User: The target is a putative auto-transporter adhesin head GIN domain-containing protein from Sphingobacteriales, and the binder is an 89-residue minibinder.

Target sequence: MRTTLFIAIISLFFFSCTKDRLVADGNIITEVRNPGTFTGVHSSGANPIKITYGNEFKVEIRGSGNLIPRYKTNIHNGTLNLGYEFVSVRKDDIEVFVTMPAINNASMSGSGKLDINGNFPAQNLFRLTISGSSNTNVNDAFNADEVNVNISGSGDANLEKILSNRGDVKISGSGDVRLSVQNTLKARISGSGKIYYTGNAAVDSEISGSGTVVKF

Starting design: DELEELLDDGKIDEEEAEERLDIVFERYPDKEAMEKLKEKLLERLRDAKEDGEKITREDVQELAGFYFFNNGGDFKSFEVLIRIVLAAQ

Backbone model:
């Protein structure tokens, strides 16, 4: 009687833990999703995200077949929201590939790398928000009237390939921003983060801490 | 401001964590969604304690980030949420 109860308790704990805890099975597949239209991308996870310019909307999820059904790709207020819902994942191998014709915002509240590729058409605004340690790279050139960057944490933003008229950069922490700006740069740093800029902008900076704003 | 007061240093227990999470979540209109998120965070804390595991920042981001932001969450509140959970372990 005592031994039977002990076995039942162990079985219940083990069964419960495996439902919401996943380990990548290593069987790599690719799933295509068509969630709709969007002009922004958000992720709160550690998964690499690659955005590429194209005249269509497409989302591809690559990774272990047991993880893909649990990885969500929902549109909320015109932004593609990426991540798991209430699942703990070990050996996570999901990579996300996004095709979109215009991009006005990206937001990263996790640690995943964000790469933005392709020569997007000119944008009125490109907004980047980093709350964490995510590194963001823009790898191909495009024009924006304004680039707006807000970093809370240690993540870096490499945006030199965006040729902009106005920059508005706020860093709270130790993250670095690189950008190209021709007319004006508003820069606010609290902490040790650095802003590196090219171009001929007039700079309005306020720095609290050991951060710097440097033309290069 | 008021959210920053929730980040007092030191360890807290589950009851204190629940109280601080309630303050964070009262800012959002979908109370049923926020109660569900709170329950999942507290469940994760209990499971980690029973298993002798530590919860990392990345664990909280993976567990809660999609749901929180899909329900209108903001970045400042999410940082506070993470730090409350980390303090409760």

How does this design sit on the target?

Reply: Every structure and outcome here is computed, and none has been tested experimentally. On the binder's fourth helix, Phe66 lies across the target's strands, Phe69 meets target His42 and Ser109, and Leu63 and Tyr67 touch the target's loop residue Phe86. The third helix also reaches Phe86, while the fifth lies against a patch of target serines and threonine.

User: The first candidate has glutamate in place of binder Phe75. Does that favour or disfavour binding?

Reply: Phe75 rests against target Ser107, Ser109, Thr129 and Ser131. The mutation is predicted to favour binding. Glu75 stays against Thr129 and Ser131 and forms a hydrogen bond with Ser107, so a polar side chain probably suits these hydroxyl groups better than a phenyl ring does. This becomes the working design.

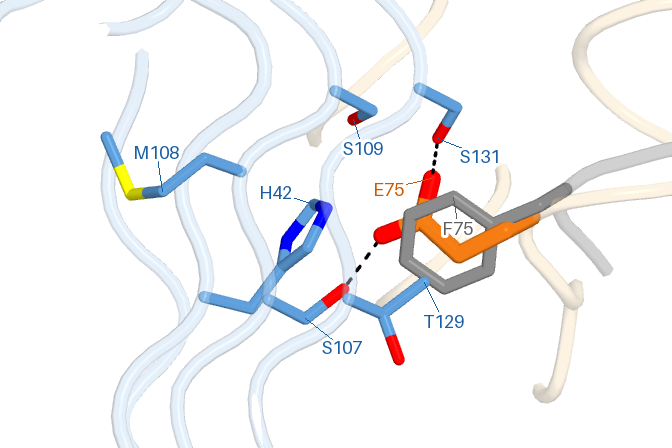
Glutamate (orange) in place of binder Phe75 (gray), with target residues including Ser107, Thr129 and Ser131 in blue. The close-ups each come from a single predicted structure, whose polar contacts are dashed; the discussion ignores those that don't recur across predictions.

User: With alanine in place of binder Leu63, is binding up, down or flat?

Reply: Leu63 leans on target Phe86, and their backbones share a hydrogen bond. Predicted binding is down. Alanine keeps the backbone bond but loses the side-chain contact, and binder Leu37 also parts from Phe86. A methyl group seems too small to cover that ring, so Leu63 stays.

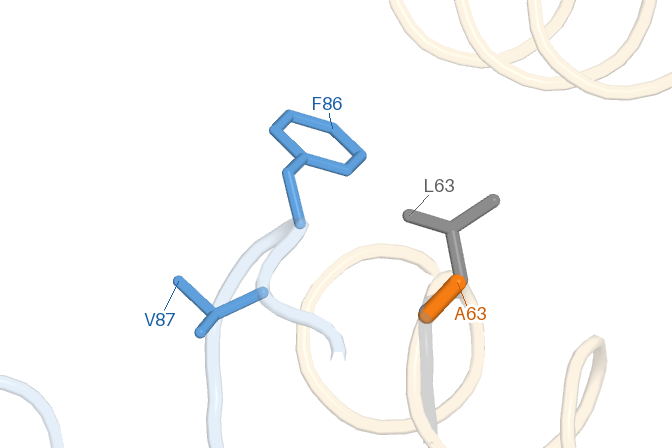
Alanine in place of binder Leu63, beside target Phe86 and Val87.

User: Is weaker binding predicted with asparagine in place of binder Glu62?

Reply: Glu62 touches target Tyr84, hydrogen-bonds to the Val89 backbone and sits near the similarly charged Asp92. No, comparable binding is predicted. Asparagine keeps the Tyr84 contact, and relief from charge repulsion may offset the lost hydrogen bond. The mutation is not carried forward.

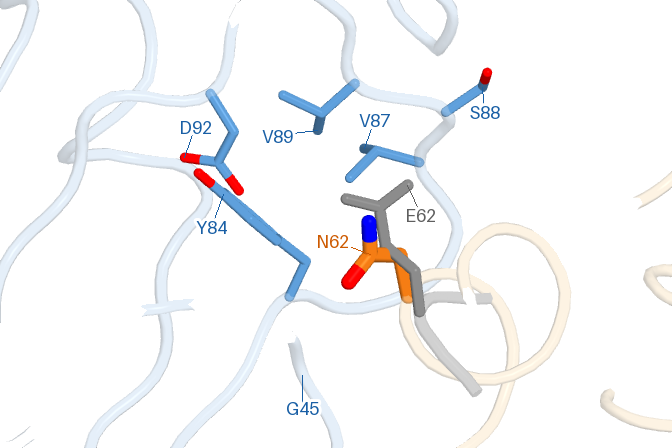
Asparagine in place of binder Glu62, near target Tyr84, Val89 and Asp92.

User: Do tryptophan in place of binder Phe69 and valine in place of Glu75 together favour or disfavour binding?

Reply: Phe69 touches target His42 and Ser109, while Glu75 bonds to Ser107 beside Thr129 and Ser131. The pair is predicted to do neither. Trp69 spreads over target His42, Thr79, Asn81 and Ser107, and Val75 meets Ser109, Thr129 and Ser131 without the hydrogen bond. A gain at one position could mask a loss at the other. Neither is kept.

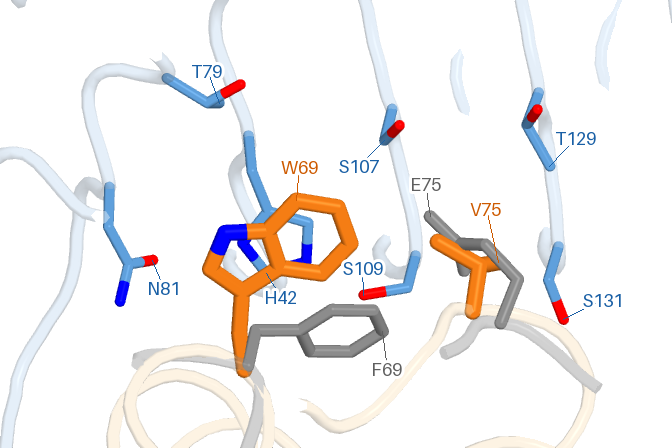
Tryptophan in place of binder Phe69 and valine in place of Glu75, with target His42, Asn81, Ser107 and Thr129.

User: Up, down or flat after phenylalanine in place of binder Arg44 and methionine in place of Glu62?

Reply: Both old residues sit near a like charge, Arg44 by target Arg21 and Glu62 by target Asp92. Computed binding is up. Phe44 contacts target Asp20, Arg21 and Ser88, Met62 lies along Tyr84, Ser88 and Val89, and binder Asp59 gains a salt bridge to target Arg90. Trading repulsion for nonpolar contact plausibly helps, though neither mutation can take the credit alone. Both join the working design.

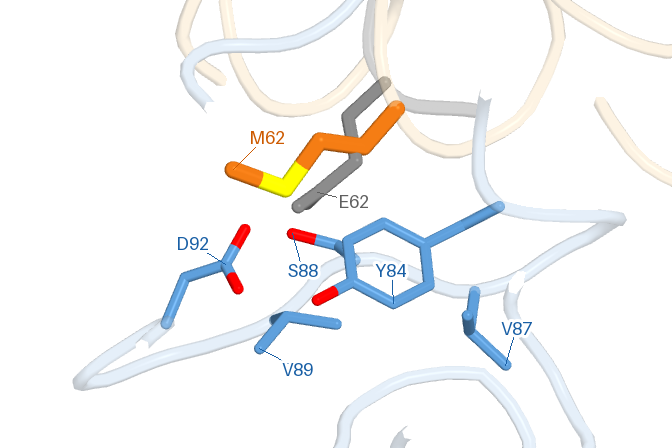
Methionine in place of binder Glu62, with target Tyr84, Ser88, Val89 and Asp92.

User: Is a candidate with glutamine in place of binder Lys40 expected to bind less well than the working design?

Reply: Lys40 lies against target Phe86. No, similar binding is expected. Glutamine touches the same ring, which suggests that this contact relies on the side chain's carbons more than its charge. Lys40 stays.

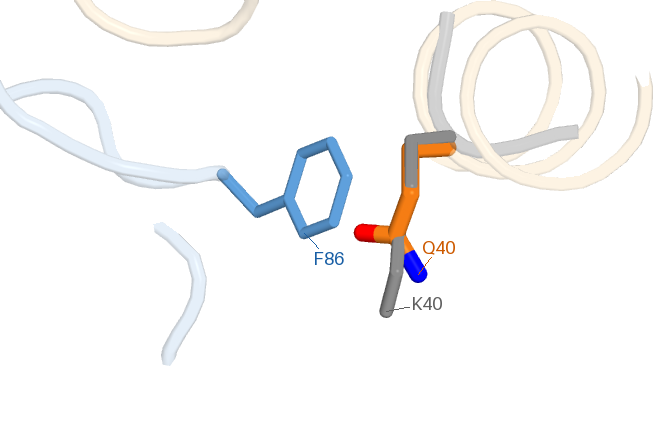
Glutamine in place of binder Lys40, next to target Phe86.

User: Is binding favoured or disfavoured by isoleucine in place of binder Tyr67?

Reply: Tyr67 covers target Glu85 and Phe86. Binding is predicted to be disfavoured. Isoleucine reaches only Phe86, and binder Phe66 loses its backbone hydrogen bond to target Ser44. A shorter, branched side chain probably cannot span this loop as a ring does. Tyr67 is retained.

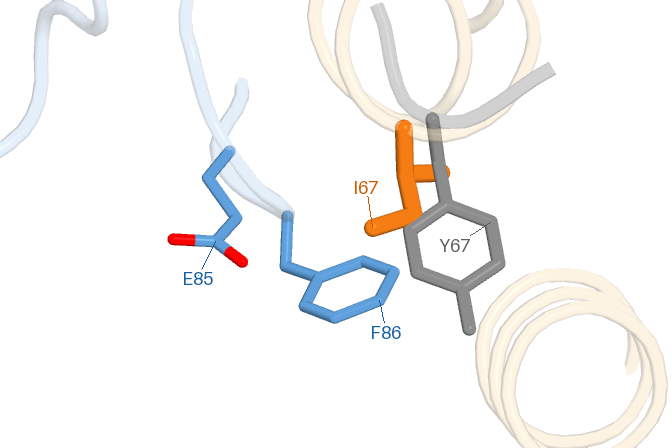
Isoleucine in place of binder Tyr67, beside target Glu85 and Phe86.

User: Does glutamine in place of binder Glu75 send binding up or down, or leave it flat?

Reply: In the current working design, Glu75 hydrogen-bonds to target Ser107 and Ser131 and touches Thr129. Modelled binding is flat. Glutamine bonds to Ser107, Ser109 and the Met108 backbone, so the patch appears not to require a negative charge. Glu75 remains.

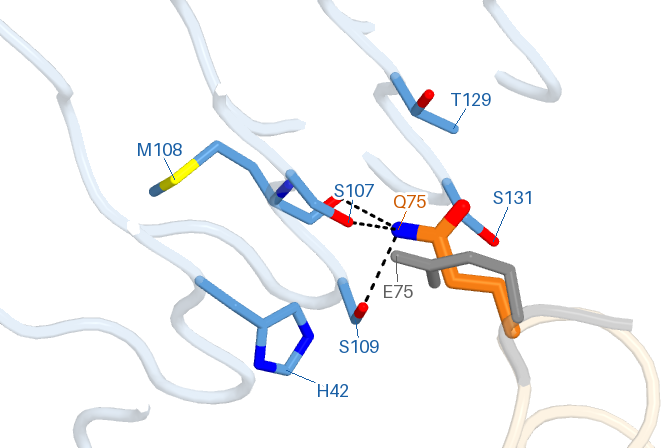
Glutamine in place of binder Glu75, among target Ser107, Met108, Ser109 and Ser131.

User: Is weaker binding expected from glutamine in place of binder Phe69?

Reply: Phe69 sits against target His42 and Ser109. Yes, much weaker binding is predicted. Glutamine keeps only the His42 contact, and binder Phe78 also loses touch with Ser109. A broad ring may be needed to fill this space and support its neighbour. The working design keeps Phe69.

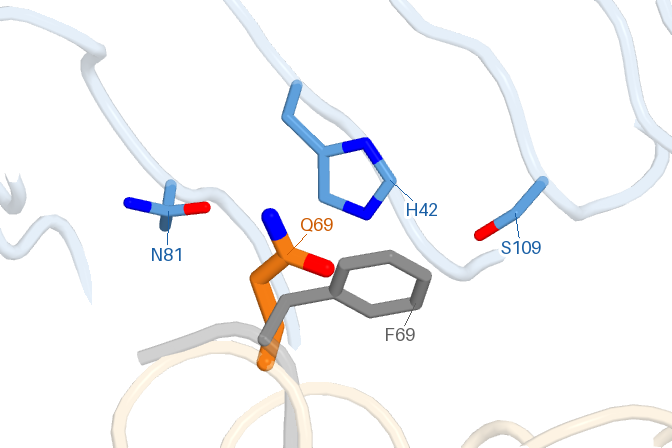
Glutamine in place of binder Phe69, with target His42, Asn81 and Ser109.

User: Does asparagine in place of binder Phe78 favour or disfavour binding?

Reply: Phe78 rests on target Ser109. The prediction is that it disfavours binding. Asparagine only grazes that serine, and binder Phe69 loses its contact there too. The two rings seem to steady each other over Ser109, so Phe78 stays.

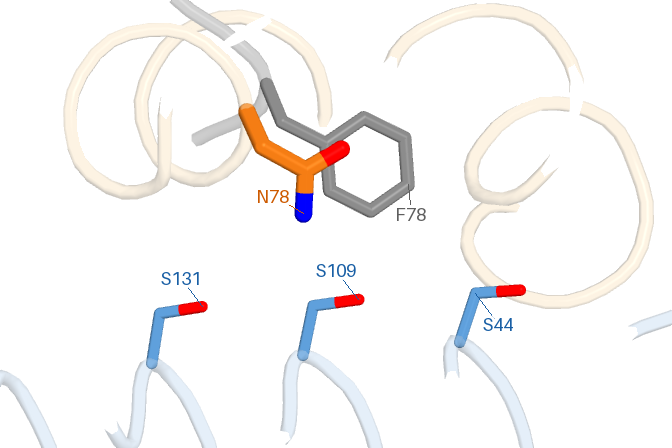
Asparagine in place of binder Phe78, near target Ser44, Ser109 and Ser131.

User: Up, down or flat with tryptophan in place of both binder Glu43 and Tyr67?

Reply: Glu43 forms a salt bridge with target Lys19 but lies near the negative Asp20, and Tyr67 spans Glu85 and Phe86. Predicted binding is flat. Trp43 finds no lasting contact, Trp67 covers the same residues as tyrosine, and binder Asp47 and Asp51 gain salt bridges to target Arg21. Another aromatic looks tolerable at position 67, although opposing effects could be cancelling. Neither mutation is adopted.

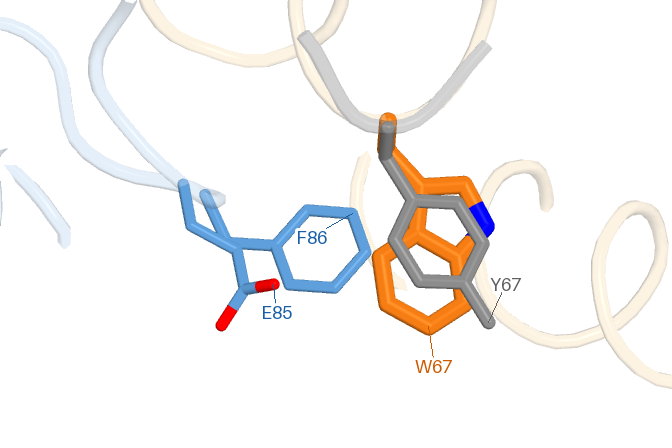
Tryptophan in place of binder Tyr67, beside target Glu85 and Phe86.

User: Is a loss of binding expected with tyrosine in place of binder Leu63?

Reply: Leu63 now meets target Phe86 and Val87 through both side-chain contact and backbone hydrogen bonds. No, better binding is expected. Tyrosine touches both and keeps the backbone bond to Phe86. Elsewhere, binder Leu37 returns to target Phe86, Asp51 to target Arg21 and Gln61 to target Ser44, while binder Phe44 loses its contacts. Given the alanine result, a larger side chain may fill this site better, though the contacts alone do not settle the reason. Tyr63 enters the working design.

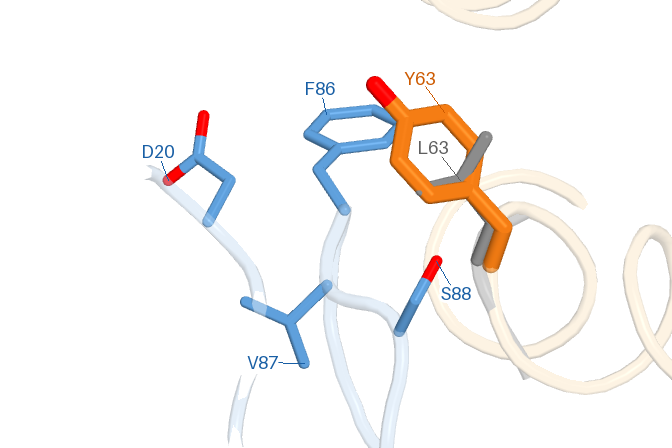
Tyrosine in place of binder Leu63, with target Asp20, Phe86, Val87 and Ser88.

User: Is methionine in place of binder Phe66 favourable or unfavourable for binding?

Reply: Phe66 lies across target Lys72, Asn74, Asn81, Leu82, Gly83 and Glu85, with a backbone hydrogen bond to Ser44. The mutation is predicted to be strongly unfavourable. Methionine loses Asn74, Glu85 and that bond. Glycine leaves an open spot on a strand's surface, which a flat ring probably covers better than a flexible chain. Phe66 is kept.

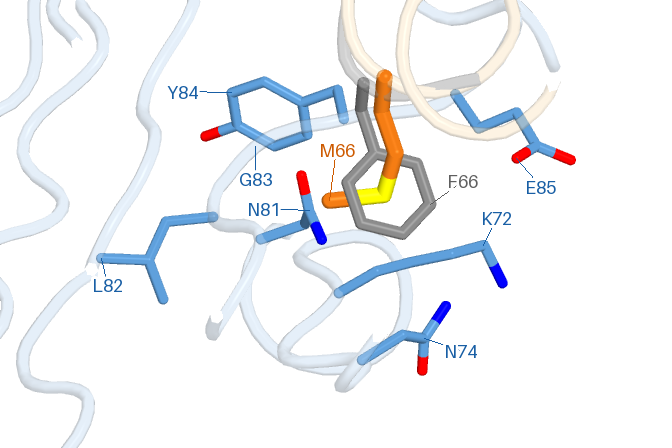
Methionine in place of binder Phe66, with target Lys72, Asn74, Asn81, Gly83 and Glu85.

User: Is binding up, down or flat with tryptophan in place of binder Met62 and threonine in place of Glu75?

Reply: Met62 touches target Tyr84, Ser88 and Val89, and Glu75 bonds to Ser107. Computed binding is sharply down. Trp62 keeps methionine's partners and adds a hydrogen bond to target Asp92. Thr75 stays by target Thr129 and Ser131, gaining a backbone bond with the latter but losing Ser107. Excess bulk at 62, shorter reach at 75 or both could be responsible. The pair is dropped.

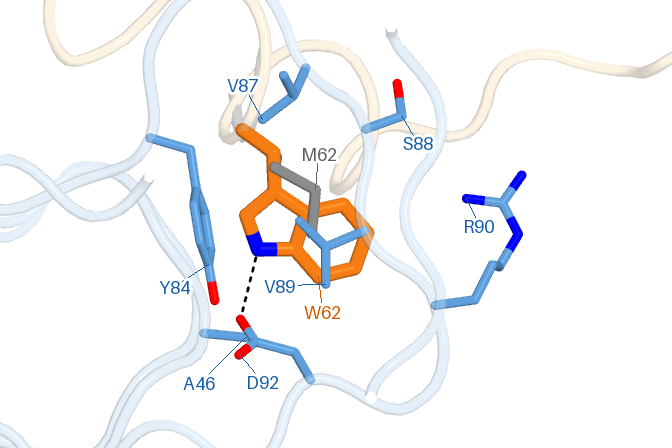
Tryptophan in place of binder Met62, near target Tyr84, Ser88, Val89 and Asp92.

User: Is leucine in place of binder Lys36, with tyrosine in place of Met62, expected to weaken binding?

Reply: Lys36 only brushes target Phe86, while Met62 lies along Tyr84, Ser88 and Val89. Yes, weaker binding is predicted. Leu36 remains marginal. Tyr62 gives up Ser88, reaches target Gly45 and Ala46 and hydrogen-bonds to Asp92, while binder Phe66 loses target Glu85 and Phe78 loses target Ser44. A large ring at 62 may displace its neighbours, but this candidate does not isolate that effect. Neither mutation is kept.

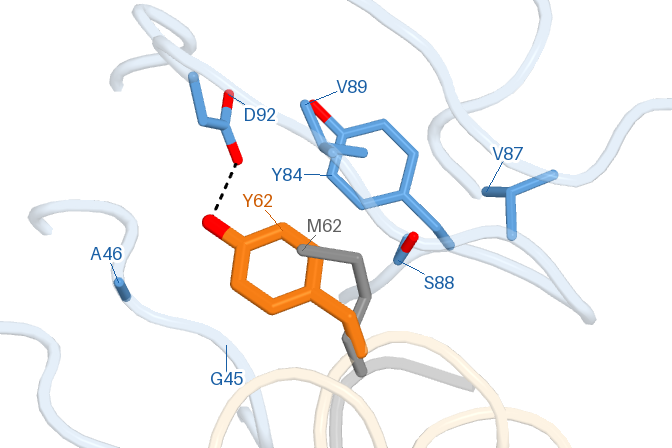
Tyrosine in place of binder Met62, with target Gly45, Ala46, Tyr84, Val89 and Asp92.

User: Do asparagine in place of binder Phe69 and glutamine in place of Phe78 favour or disfavour binding?

Reply: Both rings touch target Ser109, with Phe69 also on His42 and Phe78 on Ser44. The pair is predicted to disfavour binding greatly. Asn69 keeps His42 and hydrogen-bonds to target Asn81, but Gln78 makes no stable contact. As with the earlier single mutations, amides seem poor substitutes for these rings. Both phenylalanines stay.

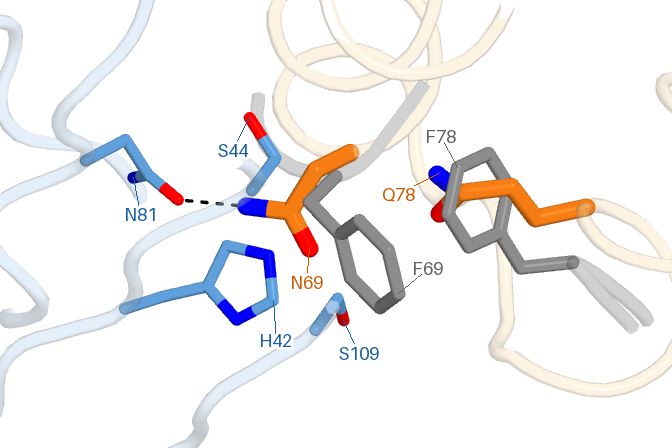
Asparagine in place of binder Phe69 and glutamine in place of Phe78, with target His42, Ser44, Asn81 and Ser109.

User: Which design comes out best overall?

Reply: The one carrying Phe44, Met62, Tyr63 and Glu75. It is predicted to bind far better than the start, and its interface is modelled with confidence.

Final design: DELEELLDDGKIDEEEAEERLDIVFERYPDKEAMEKLKEKLLEFLRDAKEDGEKITREDVQMYAGFYFFNNGGDEKSFEVLIRIVLAAQ

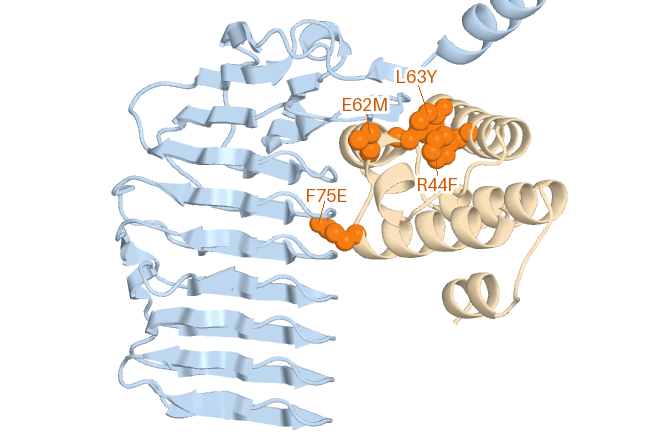
The whole final complex, with the target pale blue, the binder pale orange and the side chains that differ from the start as orange spheres.

User: What does this target want from a binder?

Reply: The predictions favour an aromatic core: binder Phe66 over the strands around target Gly83, and Phe69 and Phe78 flanking target Ser109. At the target's Phe86 loop, they favour a large side chain at binder position 63, with tyrosine the best tried, and a ring at 67 that also reaches target Glu85.

At binder position 75, glutamate or glutamine suits the serine patch, apparently by reaching target Ser107. Methionine at 62 and phenylalanine at 44 are favoured as a pair that removes like-charge neighbours, although Phe44 no longer makes steady contact in the final design.

The predictions argue against shrinking position 63 or replacing the rings at 66, 67, 69 and 78 with nonaromatic side chains. Bulky aromatics at 62 also look best avoided, though that evidence comes only from paired mutations.